Mutating a minibinder against a translation initiation factor

The target is a translation initiation factor from Myxococcia, possibly a single domain of it.

Target sequence: MADPPSKPGNNPFAKLAALRGSLPLGEPKGPAAQAPVEPVDPVAALLSRKVVVRRERKGRGGKTVTVVQWPDGAEAAALDALARELRKGLGTAAQREETSIAVQGDIADRVAAWLAGRGAARIVRGD

Starting binder sequence: SFEIPGKFKNIEEAVDFLKEVIEEILEENPEDTWKDVLMYDEELADKIDEIREKNGFTNEQIADIYDILFEEAQ

Every structure and effect on binding described here comes from computation, not experiment.

Do E31A, M39S, Y40N and I62L make the starting binder, our first template, stickier to the target? No, it is predicted to be far less sticky. In the template, loop residue E31 forms a salt bridge with target R60, and I62 touches target G91. On helix 2, M39 lies against target A93, A94, Q95, A102 and V103, while Y40 hydrogen-bonds to target E97. The mutant cannot be placed reliably, perhaps because shorter side chains give up these contacts.

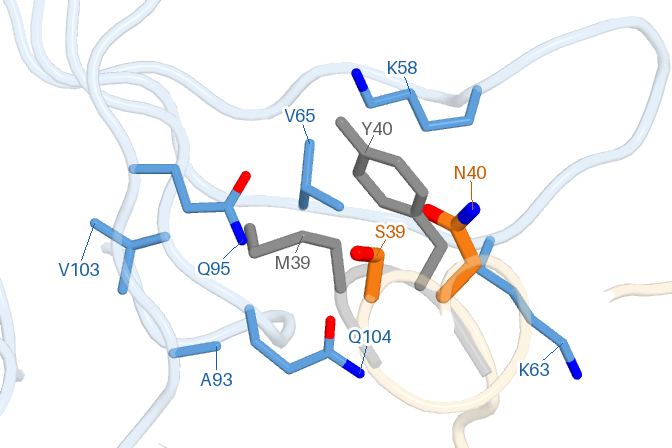
M39S and Y40N near target K58, V65, A93 and Q95, with old side chains gray, new ones orange and target residues blue. These views use one predicted model apiece and draw its polar contacts as dashes; only those that persist from model to model count as bonds in the text.

If the D41P mutant were made, would it lose grip on the target? Yes, its predicted grip loosens. Binder D41, in a loop, only grazes target K63 and Q104, and the mutant's position is uncertain, so contacts explain little. Proline may restrict the backbone just after helix 2.

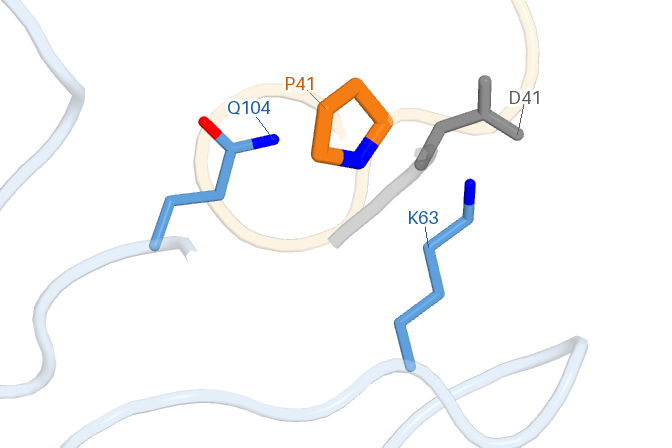
D41P beside target K63 and Q104.

Are E42R, N59D, Y66R and D67E likely to strengthen binding? No, they are predicted to weaken it greatly, leaving no dependable model of the complex. Binder E42 originally touches target K63, and Y66 covers target T92 and A93. Arginines may be unwelcome beside a surface already rich in positive charge.

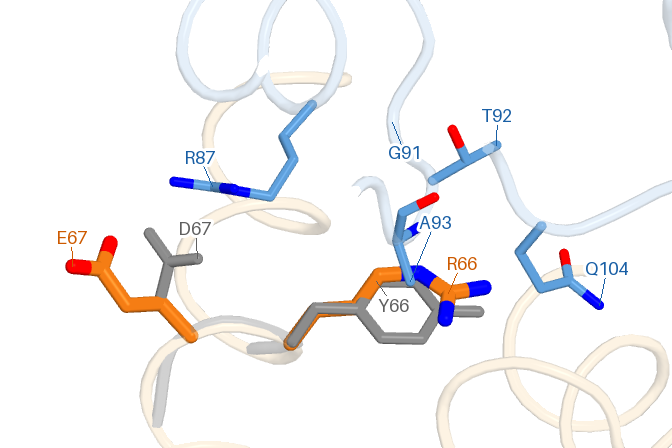
Y66R and D67E, overlaid on the template's pose, near target R87, T92 and A93.

How does the mutant with M39L, E42P, R52Q and E60K stack up against the template? It falls behind on predicted binding, with no clear docking position. Glutamine may be too short to keep binder R52's hydrogen bond to the target G91 backbone, and branched leucine may fit less well than methionine, but neither is tested alone.

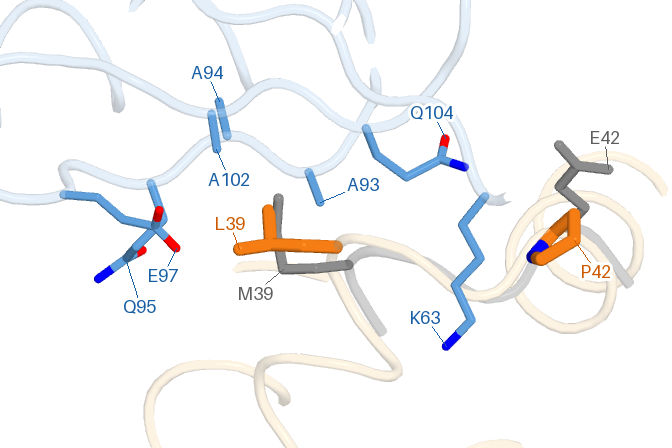
M39L and E42P near target K63, A93, Q95 and A102.

Suppose E42Q, A45V, N59L and F70Y are introduced: what happens to binding? Predicted binding decreases, and the new contacts are uncertain. Binder N59, on helix 4, hydrogen-bonds to the target G89 backbone. A leucine side chain cannot do that, which is one possible cause.

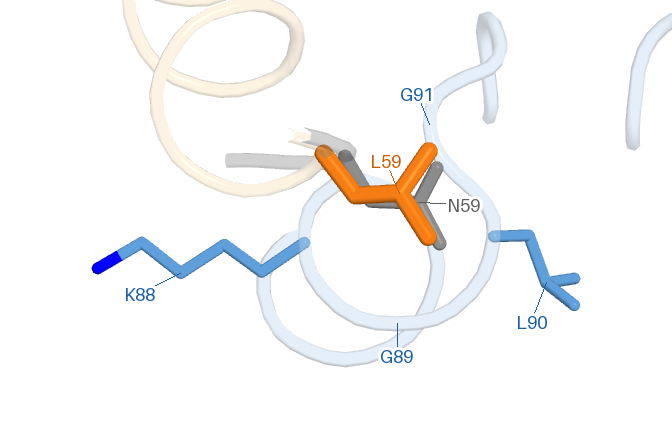
N59L beside target K88, G89, L90 and G91.

Can V15A, D32G and F70Y be made without losing binding? Yes, binding is expected to improve, and this mutant becomes the template. Binder positions 15 and 32 make no lasting target contact. On helix 4, F70 rests against target A93 and Q95, whereas Y70 meets target R87 and Q95 and hydrogen-bonds to the latter. Binder M39 also gains a backbone hydrogen bond to target Q104, and D67 a salt bridge with target R84. The added hydroxyl plausibly helps, though its effect is not isolated.

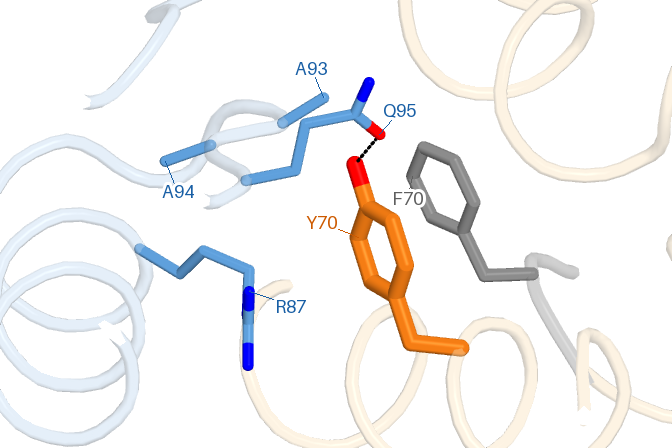
F70Y among target R87, A93, A94 and Q95.

Do M39S, A45W, E60D and Y66D make the binder stickier? No, it is modelled as less sticky, and it shifts on the target. Binder W45 reaches target A102, V103 and Q104, and D66 pairs with target R87. However, S39 trades methionine's broad packing for a hydrogen bond to target E97. The new contacts apparently do not repay what is lost.

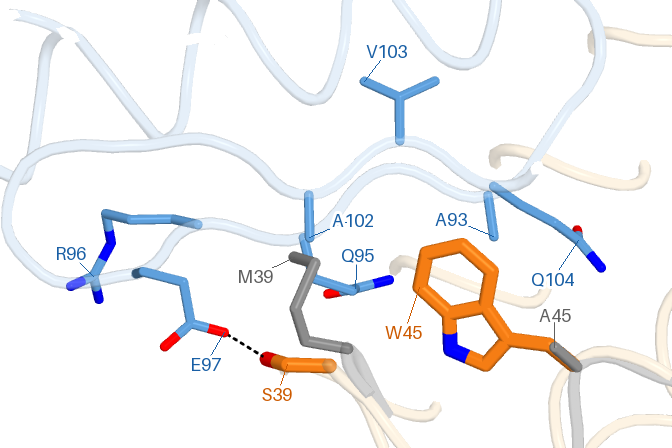
M39S and A45W near target Q95, E97 and Q104, with the template overlaid on the new pose.

Would a mutant carrying Y40L, D41N, N55S and E71D lose grip? No, its predicted grip tightens, making it the new template. Binder L40 lies against target R60 and K63, replacing tyrosine's contacts with target K58, V65 and E97, and M39 now reaches target V65. Binder position 41 loses a salt bridge to target R60, while positions 55 and 71 stay off the interface. Better packing around helix 2 may outweigh the lost polar contacts.

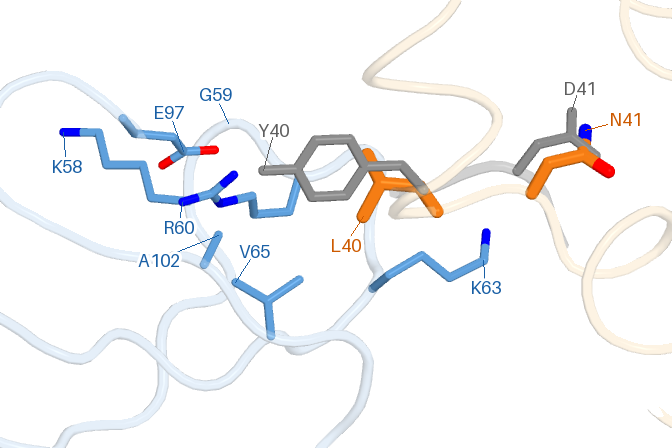
Y40L and D41N near target K58, R60, K63, V65 and E97.

Is A45M likely to strengthen binding? Yes, stronger binding is predicted, and the mutation is kept. On binder helix 3, alanine scarcely reaches target Q104, whereas methionine settles against it. The longer, flexible side chain probably fills spare room.

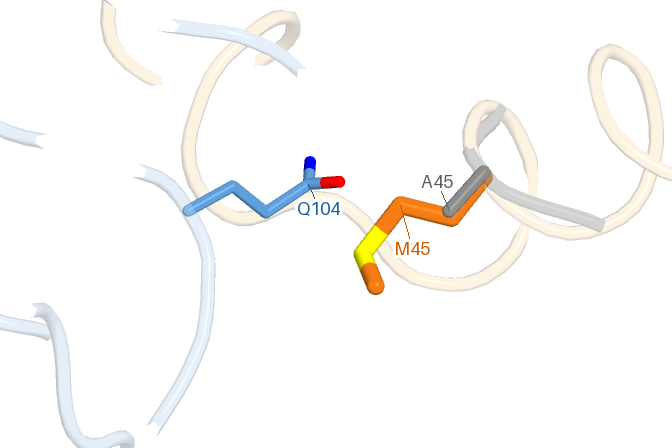
A45M beside target Q104, with the previous template overlaid on the new pose.

How does the mutant with M39Q, R52L, I62Q and E72N compare with the template? It is far behind in predicted binding and cannot be docked with confidence. Glutamine puts a polar amide where binder M39 meets target valines and alanines, and leucine cannot supply R52's hydrogen bond to target G91. Either could contribute.

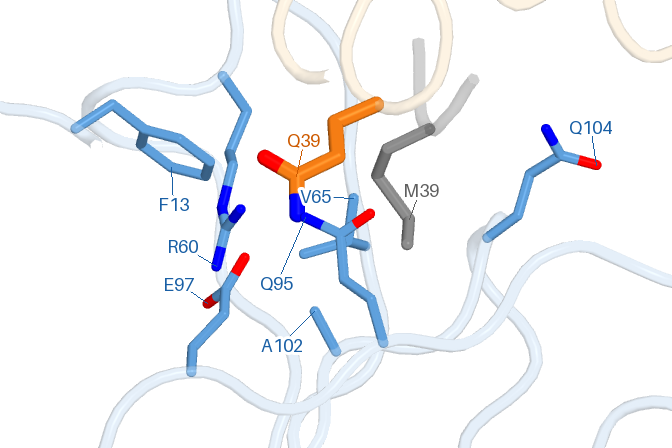
M39Q, overlaid on the template's pose, near target V65, Q95, A102 and Q104.

What happens to binding if E23R and L40T are introduced? Predicted binding stays put, and so does the template. Binder position 23 is off the interface. T40 keeps leucine's contact with target R60 and also touches target K63, which may offset the loss of binder M39's backbone hydrogen bond.

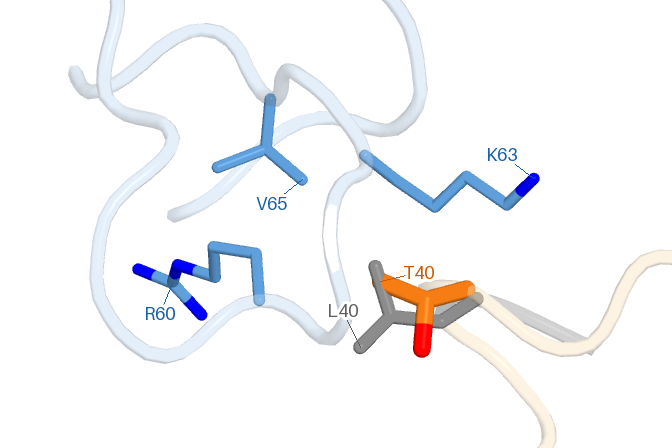
L40T near target R60, K63 and V65.

Can K35G and A63G go in without costing binding? Yes, predicted binding improves greatly, and both join the template. Binder position 35 only brushes target Q95 before and after. On helix 4, G63 has less contact with target R87 and K88 than alanine does, yet N59 gains packing against target L90, and I62 against target G91. Removing a methyl group may let this helix sit closer, despite glycine's usual cost to helix stability.

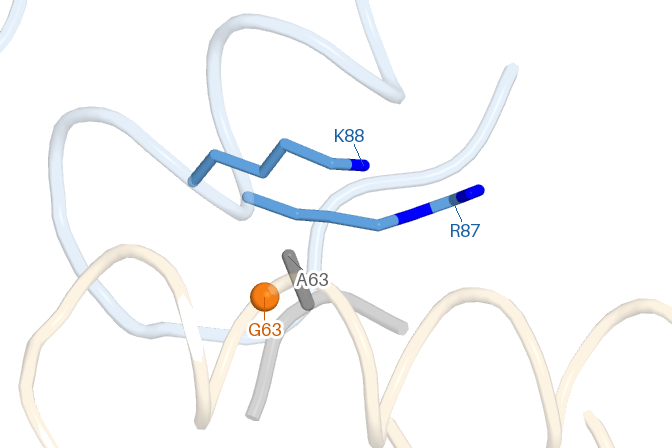
A63G beside target R87 and K88.

Do M45V, E60M and D67N make the binder stickier? No, it is predicted to be about equally sticky, so the template stands. Binder V45 largely loses touch with target Q104, while M60 keeps a backbone hydrogen bond with target K88. N67 replaces salt bridges to target R87 and K88 with hydrogen bonds to target R87 and the R84 backbone, suggesting that a neutral polar group can serve here.

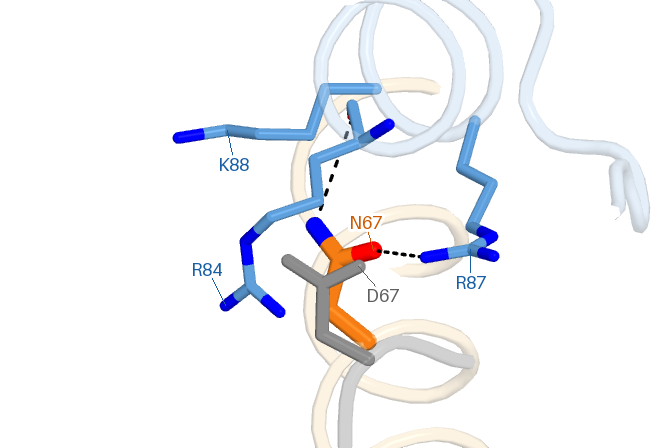
D67N among target R84, R87 and K88.

If L38Y, L40E, D64F and Y66E were made together, would the binder lose grip? Yes, its modelled grip loosens. Binder Y38 gains hydrogen bonds to target R87 and the A94 backbone, but E40 hardly reaches target R60 and K63, and F64 forfeits a salt bridge with target K88. E66 keeps tyrosine's neighbours, while Y70 loses its hydrogen bond to target Q95. Added negative charge seems a poor substitute for packing, even near basic residues.

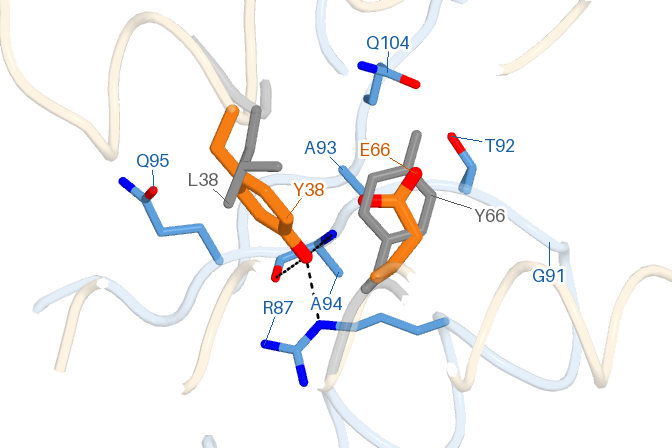
Y66E and L38Y near target R87, T92, A93 and A94.

Is K19I likely to strengthen binding? No, the prediction is neutral, and the mutation is not kept. This position on binder helix 1 has no lasting target contact with either side chain. Binder M39's backbone hydrogen bond disappears without evident cost.

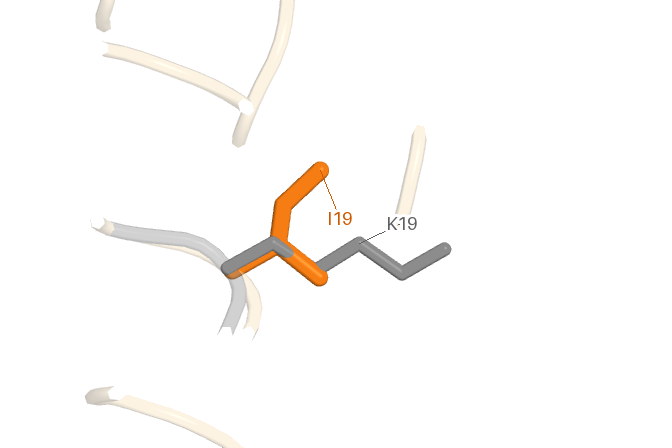
K19I, with no target residue close enough to draw.

Where does the mutant with G35K, L40Y, E42D and M45R stand against the template? It is roughly level in predicted binding and is not adopted. Binder Y40 hydrogen-bonds to target R60 and touches target V65, which M39 no longer reaches. D42 keeps the salt bridge with target K63, and R45 still leans on target Q104. Restoring binder K35 without a net penalty hints that A63G matters more in the earlier pair, though the other mutations could mask a loss.

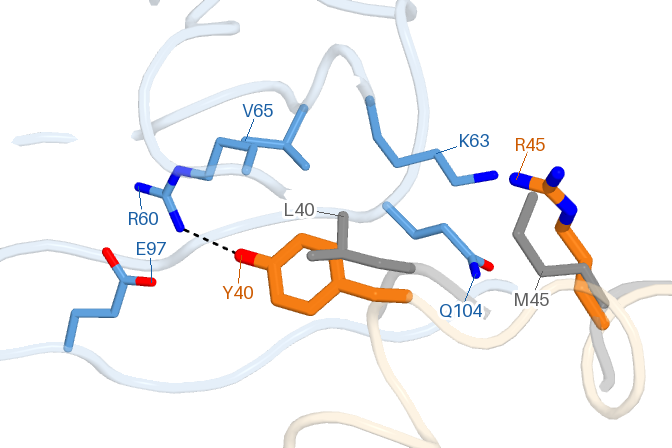
L40Y and M45R near target R60, K63, V65 and Q104.

Suppose E42D is introduced alone: what happens to binding? Computed binding holds steady, and the template is unchanged. On binder helix 3, the shorter aspartate loses packing against target K63 but retains the salt bridge, so charge seems to matter more than length.

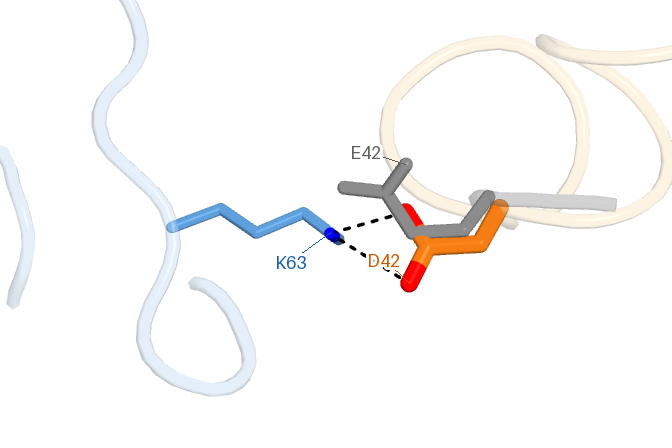
E42D beside target K63.

Can M39A, E42Q, Y66F and Y70F be made without worry about binding? No, predicted binding drops sharply. Binder A39 only skims target Q95 and Q104, Q42 loses the salt bridge to target K63, and F70 cannot hydrogen-bond to target Q95. F66 keeps tyrosine's contacts. Losing methionine's packing is a plausible cause, but the polar losses may share the blame.

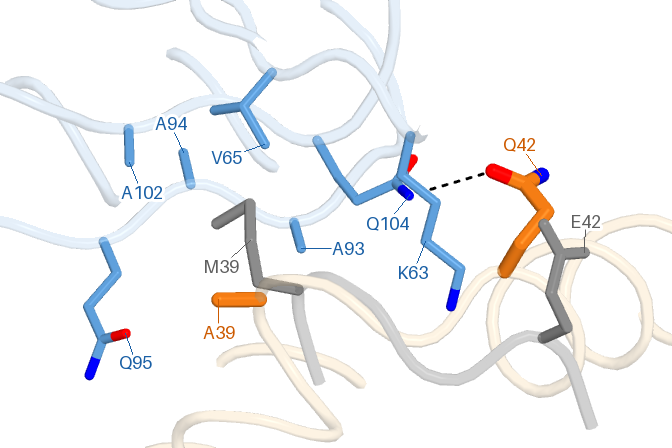
M39A and E42Q near target K63, V65, Q95 and Q104.

The best design overall carries V15A, D32G, K35G, Y40L, D41N, A45M, N55S, A63G, F70Y and E71D, and is predicted to bind far better than the start.

Final binder sequence: SFEIPGKFKNIEEAADFLKEVIEEILEENPEGTWGDVLMLNEELMDKIDEIREKSGFTNEQIGDIYDILYDEAQ

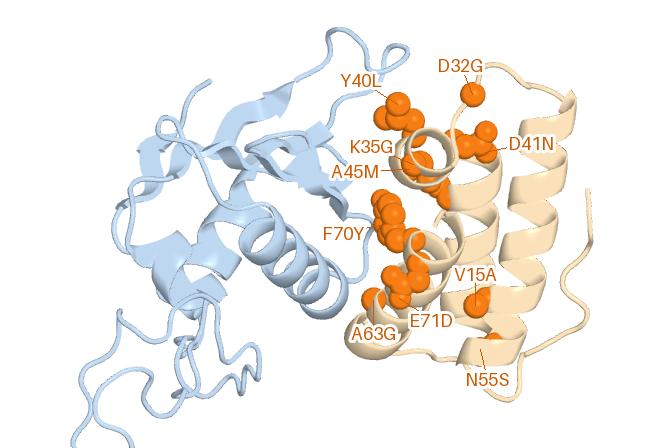
The whole final complex, with the target pale blue, the binder pale orange and side chains that differ from the start as orange spheres.

Against the target's strands, the predictions favor a long, flexible, nonpolar side chain at binder position 39, where methionine spans target V65, A93 to Q95 and A102 to Q104. Every mutant replacing it fares worse, although none changes it alone. Nearby, binder position 40 suits leucine and appears to tolerate threonine or tyrosine, position 42 takes either acidic residue opposite target K63, and position 45 benefits from methionine's reach to target Q104. Binder R52 supplies a hydrogen bond to the target G91 backbone.

On binder helix 4, the predictions favor glycine at 63, an aromatic ring at 66 over target R87, T92 and A93, and tyrosine at 70 to bond with target Q95. Binder N59 and I62 fit against target G91, while D64 and D67 complement the target's basic R84, R87 and K88, with asparagine apparently acceptable at 67. The changes to avoid are proline at binder position 41 and, judging from combined mutations, small or polar residues at 39, charged residues at 66, and replacement of R52 or N59.